The starting design is a 66-residue minibinder that lies against an ACT domain-containing protein from Rhizobiaceae, pairing one of its strands with a strand of the target.

Target sequence: MPHKLLIRLVDAEYAITRLNVGSQMPEWLPGPGFWTVSSSREEMTLVCRAARVPSSTQSSLGWRCFRIEQHFSVDVPGVLSSVLRPLSAAGIGVFANSTFSTDYIFVPGSDLDKAVQALKEHGHEITI

Starting design: DEVTVRRQLVDVESDGETFEASATLTKEGDDEVITLSSEDDNVPPIVSFDVTIDGETFSFTFSAAQ

Structure prediction before any mutation:
Amino acid sequence: MPHKLLIRLVDAEYAITRLNVGSQMPEWLPGPGFWTVSSSREEMTLVCRAARVPSSTQSSLGWRCFRIEQHFSVDVPGVLSSVLRPLSAAGIGVFANSTFSTDYIFVPGSDLDKAVQALKEHGHEITI
Amino acid sequence: DEVTVRRQLVDVESDGETFEASATLTKEGDDEVITLSSEDDNVPPIVSFDVTIDGETFSFTFSAAQ
């Protein structure tokens, strides 16, 4: 059986910023609320509340965040995919971050109503 | 190639203060992605720090405000 999750829509707009590999992290990145830095051999990617990003910084804006409110161990199969599949089936582009405690799923704000509907139809509970 | 994922809670220290963060190391072949994330509302000013996960150490350096 697919998981039926309690999912919270985070009350903030998010931004995704890409930097060249080896860049120093901007001093504005850390702060209250969820933020990430990811580094690979190809690029560095920042995720944070959009309000933190300076106006001079080129970023992908307008993202909204769904947070899974249950904590699952990394060994539990199908939790993240139970969120990603209905979004993909609805034609919604997503970006996801998995943490030690839970998963964060980002969708474009222009697709928010469609995303909420797709998740509810799949059996998930959305809180705001 | 096989994909492995390691997740770890870490205490990040900066300038005598600490906050808790999540470190995730994803490996596929020779490709590595290290992600550091936090949802702590009390994040202090950060200068730089190291994270050790799965026997590997990753350094994060913040640019100074000018």

In the binder's third strand, I34, L36 and S38 form backbone hydrogen bonds with target S39, V37 and W35, while binder E39 makes a salt bridge with target R67. Binder R7, L9 and S22 gather around target T99 and F100, and binder F60 and F62 rest on target M25. All structures and binding effects here come from computation, not measurement. Each step mutates the reference, meaning the best design so far.

Step 1. What does V43A do in a binder loop?

Prediction: The mutant ranks lower. Valine lies against target G31, whereas alanine makes no lasting contact. Binder D41 now touches target P32, but this apparently cannot replace the cover that valine gives the target's loop.

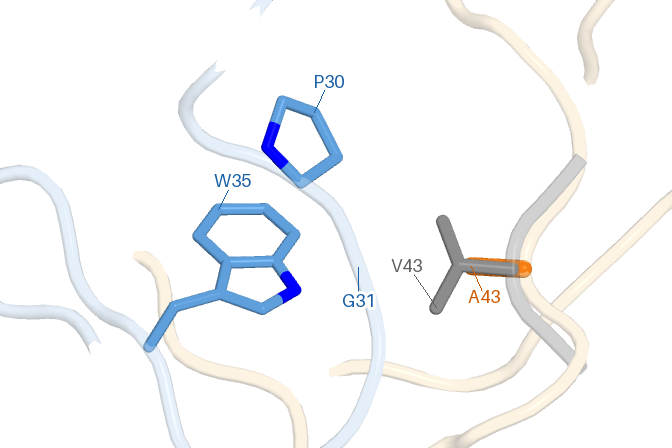
V43A near target P30, G31 and W35, with the old side chain gray, the new one orange and target residues blue. In every panel, a dashed line is a polar contact in that particular model; the text follows the consensus of the predictions, so the two can differ.

Step 2. How does F62P, in the binder's tail, compare?

Prediction: It is a better predicted binder and becomes the reference. Phenylalanine touches target M25 and P30; proline touches M25 and E27. Binder S63 gives up a hydrogen bond to the target's M25 backbone and pairs with the E27 backbone. Proline's rigidity may hold the tail in this arrangement.

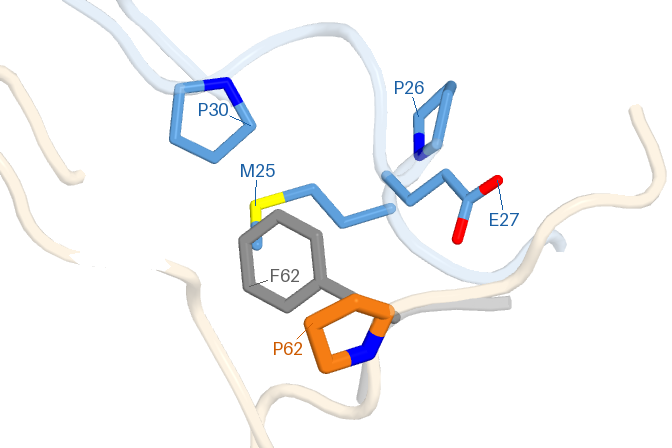
F62P with target M25, P26, E27 and P30.

Step 3. What follows from R7H in the binder's first strand?

Prediction: The predicted effect is negative. Histidine keeps arginine's packing on target S98, T99 and F100 and adds V74, but lacks its hydrogen bond to the S98 backbone. Binder S22 also loses its packing on target T99. Arginine's long, hydrogen-bonding side chain may suit this loop better.

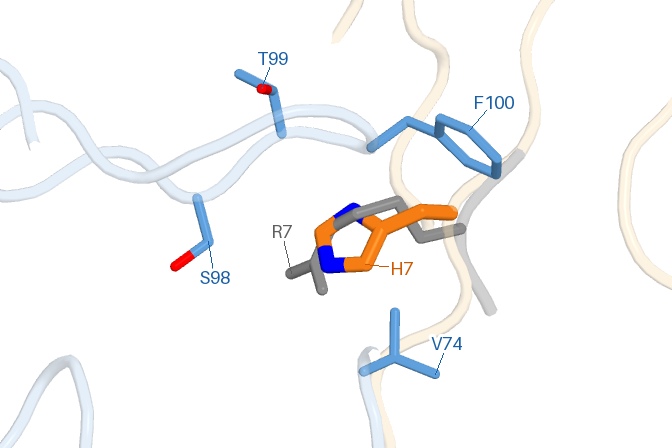
R7H with target V74, S98, T99 and F100.

Step 4. How does the loop mutation D41Y fare?

Prediction: It ranks far lower. Aspartate hydrogen-bonds to the backbone of target G33. Tyrosine instead lies on target P30 and bonds through its backbone to G31, while binder V43 and P62 lose their packing. The bulky ring probably displaces its neighbors.

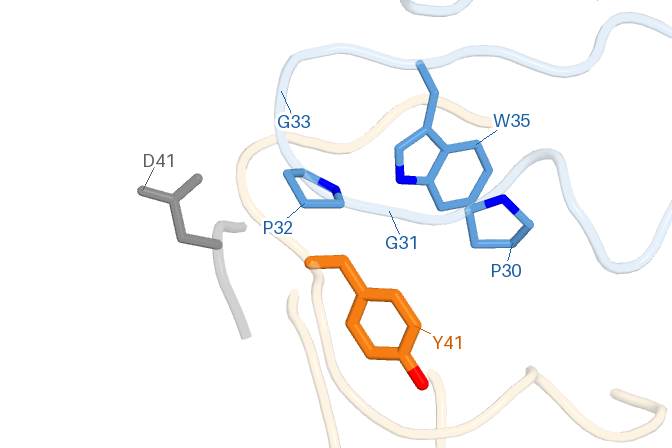
D41Y with target P30, G31, P32, G33 and W35.

Step 5. What is the combined effect of R7K/S38N/V43K?

Prediction: This is a much poorer predicted binder. Binder K7 still packs and hydrogen-bonds around target S98 and T99, and binder N38 keeps serine's contacts with target W35. Binder K43 loses the contact with target G31, echoing step 1, although the drop cannot be assigned to any one mutation.

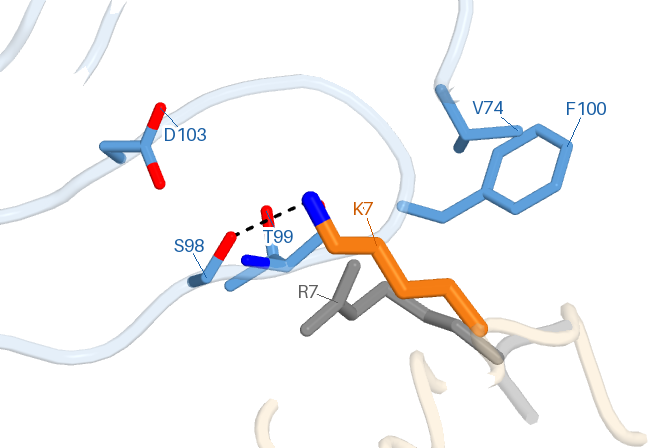
R7K with target V74, S98, T99, F100 and D103.

Step 6. Where does E39D/I46N/F58L rank?

Prediction: It ranks higher, and all three mutations enter the reference. Binder D39 retains glutamate's contacts with target F34, R67 and Y104 and adds packing on Y104. In the fifth strand, L58 reaches target V37, where phenylalanine had no stable contact. The binder's loop residue 46 lets go of target P30, but binder V47 takes it up. Closer nonpolar packing may help, though the individual contributions cannot be separated.

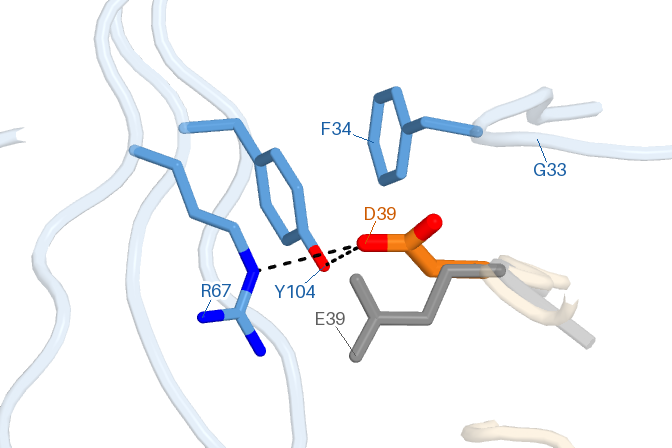
E39D with target G33, F34, R67 and Y104.

Step 7. What happens with E32L in the binder's third strand?

Prediction: The mutant ranks lower. Both side chains only graze target S39, S40 and R41, so leucine gains no real packing. Elsewhere, binder D39 stops packing on target Y104, and binder D40 loses its backbone bond to target G33. The local contacts do not explain these changes.

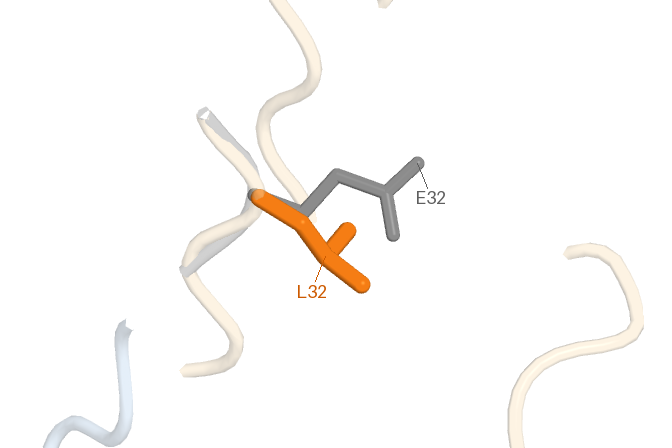
Close-up of E32L, with no target residue near enough to draw.

Step 8. How does V5T/V33T/L36V compare?

Prediction: The predicted effect is negative. Binder position 5 stays out of contact, and position 33 still touches target S40. Binder V36 keeps the backbone pairing with target V37 but loses leucine's packing on target W35. The shorter side chain is a plausible cause, though it is not tested alone.

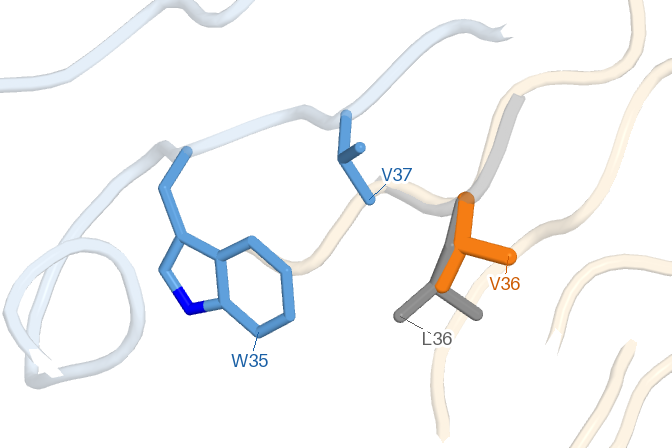
L36V with target W35 and V37.

Step 9. What does Q8E do in the binder's first strand?

Prediction: The ranking is essentially unchanged, and the reference stays. Glutamine and glutamate both just brush target F100, so the added charge probably has little to act on.

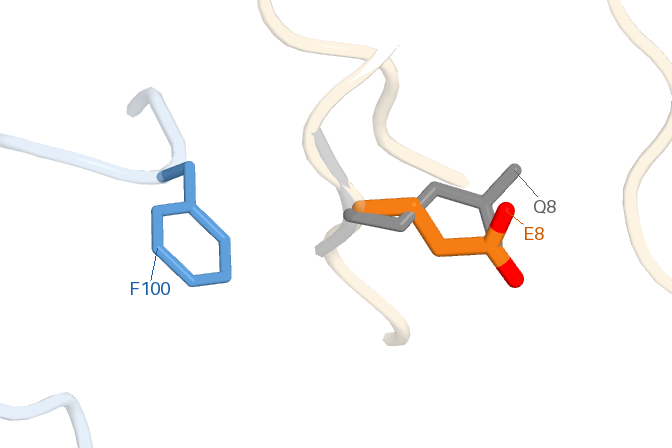
Q8E with target F100.

Step 10. What is the effect of P45E in a binder loop?

Prediction: The predicted effect is strongly negative. Proline only skims target E27, P30 and G31, and glutamate finds no lasting partner. Yet binder L36 and V47 come off target W35, and binder L58 off target V37. Proline likely matters by shaping the loop and positioning other side chains.

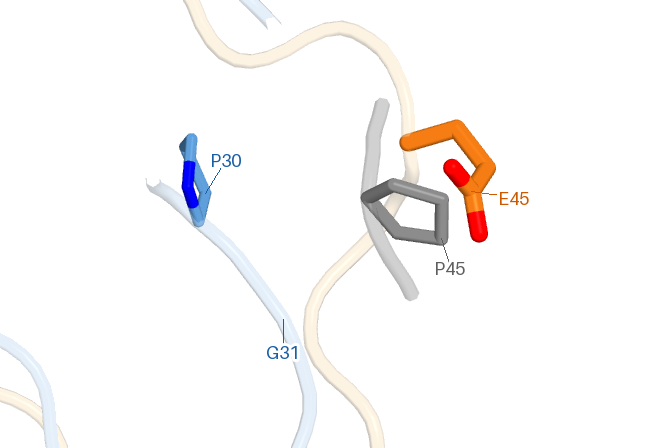
P45E with target P30 and G31.

Step 11. How does D40L fare, just after the binder's third strand?

Prediction: It is a poorer predicted binder. The backbone hydrogen bond to target G33 survives, but leucine adds no packing, and binder V47 loses touch with target W35. Aspartate, common in turns, may support the loop's shape better.

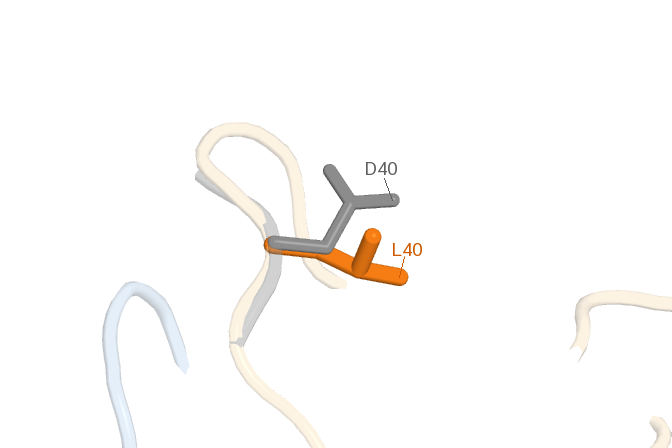
Close-up of D40L, with no target residue near enough to draw.

Step 12. What comes of T35E, within the paired strand?

Prediction: The design ranks far lower. Threonine packs on and hydrogen-bonds to target S38. Glutamate keeps the packing but bonds to target T36 and N97 instead, while binder L36 and V47 leave target W35. A long, charged side chain may fit this seam less well than compact, strand-favoring threonine.

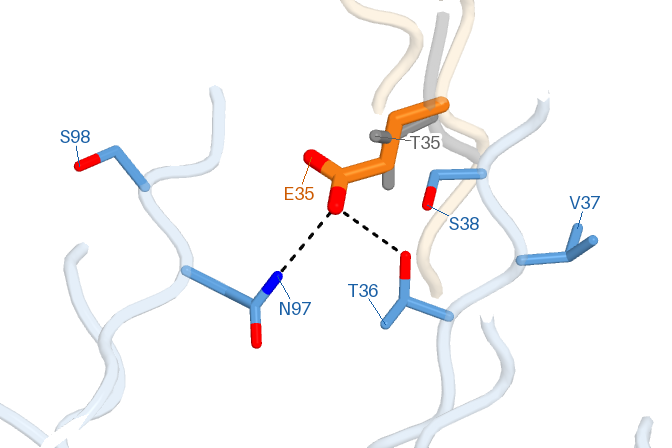
T35E with target T36, V37, S38, N97 and S98.

Step 13. Where does the loop mutation P44N rank?

Prediction: Far lower than the reference. Proline has only glancing contact with target P30 and G31, and asparagine has none that persists. Binder D40 loses its bond to target G33, and binder V47 its packing on target P30. As in step 10, a more flexible loop may be the cause.

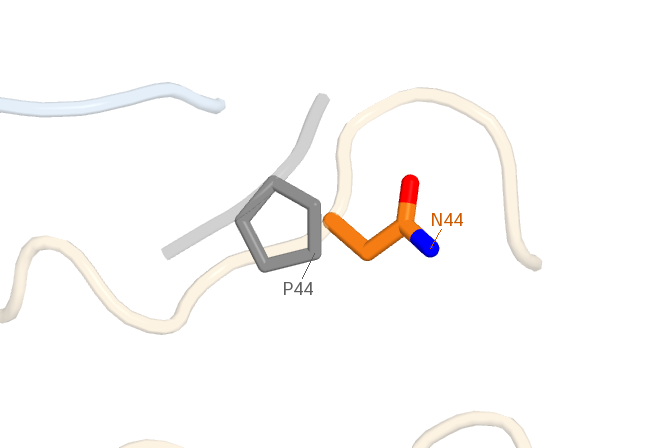
Close-up of P44N, with no target residue near enough to draw.

Step 14. What does I34L do in the paired strand?

Prediction: The predicted effect is about neutral, so I34 stays. Either residue pairs with target S39 through the backbone, which presumably depends little on the choice between these similar side chains.

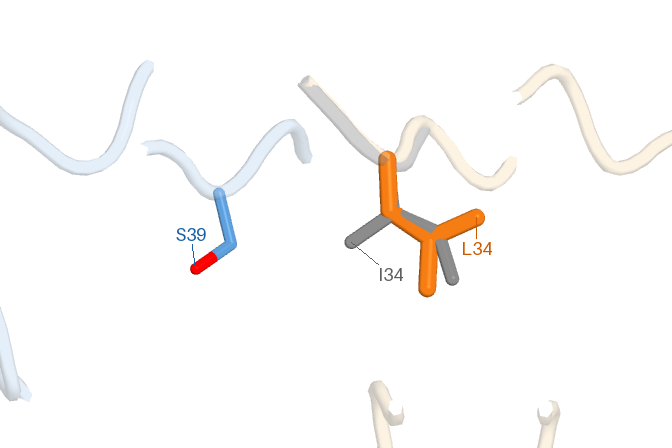
I34L with target S39.

Step 15. How does S22D, in the binder's second strand, compare?

Prediction: It is a far poorer predicted binder. Aspartate keeps serine's packing on target T99 and its hydrogen bond to the F100 backbone, and adds packing on F100. Binder V43 loses target G31. The contacts hardly explain so large a drop, but partly burying a charge beside phenylalanine could be costly.

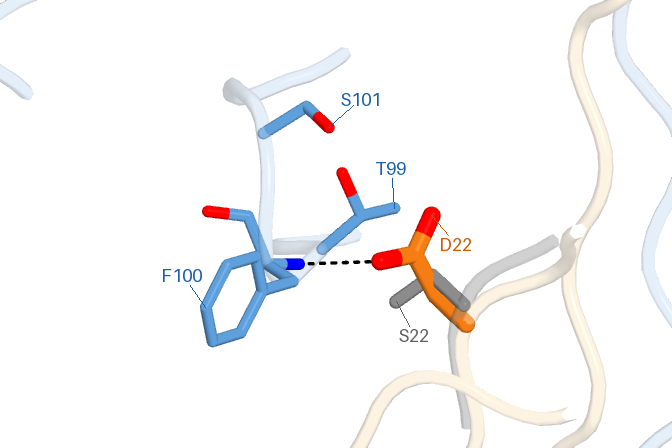
S22D with target T99, F100 and S101.

Step 16. What follows from D39T at the end of the paired strand?

Prediction: The mutant ranks far lower. Threonine loses aspartate's salt bridge to target R67, its hydrogen bond to Y104 and its packing on F34 and Y104. Glutamate also makes that salt bridge and hydrogen bond, which suggests that the site wants a carboxylate.

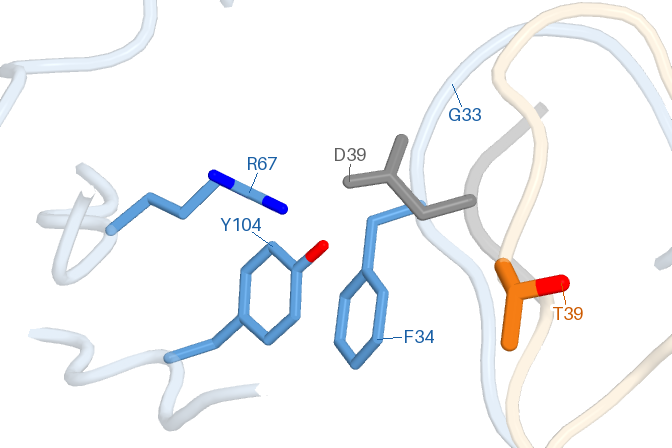
D39T with target G33, F34, R67 and Y104.

The best design overall is the reference from step 6, carrying E39D/I46N/F58L/F62P. It ranks far higher than the starting design, and its interface is predicted with confidence.

Final design: DEVTVRRQLVDVESDGETFEASATLTKEGDDEVITLSSDDDNVPPNVSFDVTIDGETLSFTPSAAQ

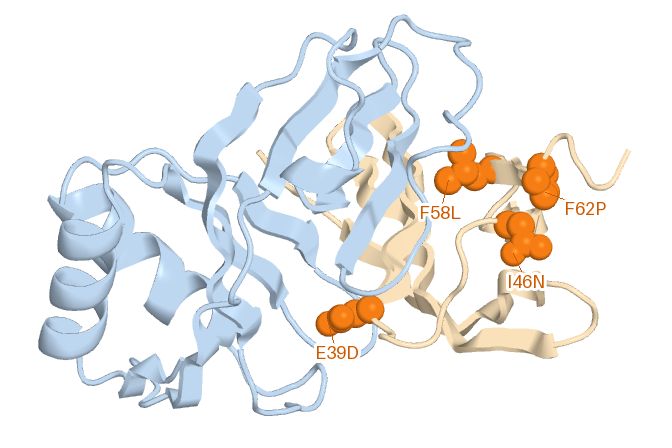
The whole final complex, with the target pale blue, the binder pale orange and side chains that differ from the start as orange spheres.

For this target, the predictions favor a binder strand whose positions 34, 36 and 38 pair with target S39, V37 and W35. Along it, they favor threonine at 35 and an acid at 39 facing target R67 and Y104. Nonpolar binder side chains at 36, 47, 49, 58 and 60 cover target W35, V37, P30 and M25. Beside target T99 and F100, arginine at binder position 7 and a small, neutral serine at 22 are preferred.

In the binder's loops, the predictions favor aspartate at 40 and 41, valine at 43 against target G31, and proline at 44, 45 and 62. Positions 8 and 34 tolerate the conservative swaps tried. The changes to avoid are removing the acid at 39, adding a negative charge at 22 or 35, putting a bulky ring at 41, placing leucine at 32 or 40, and replacing the prolines at 44 and 45, however little they touch the target.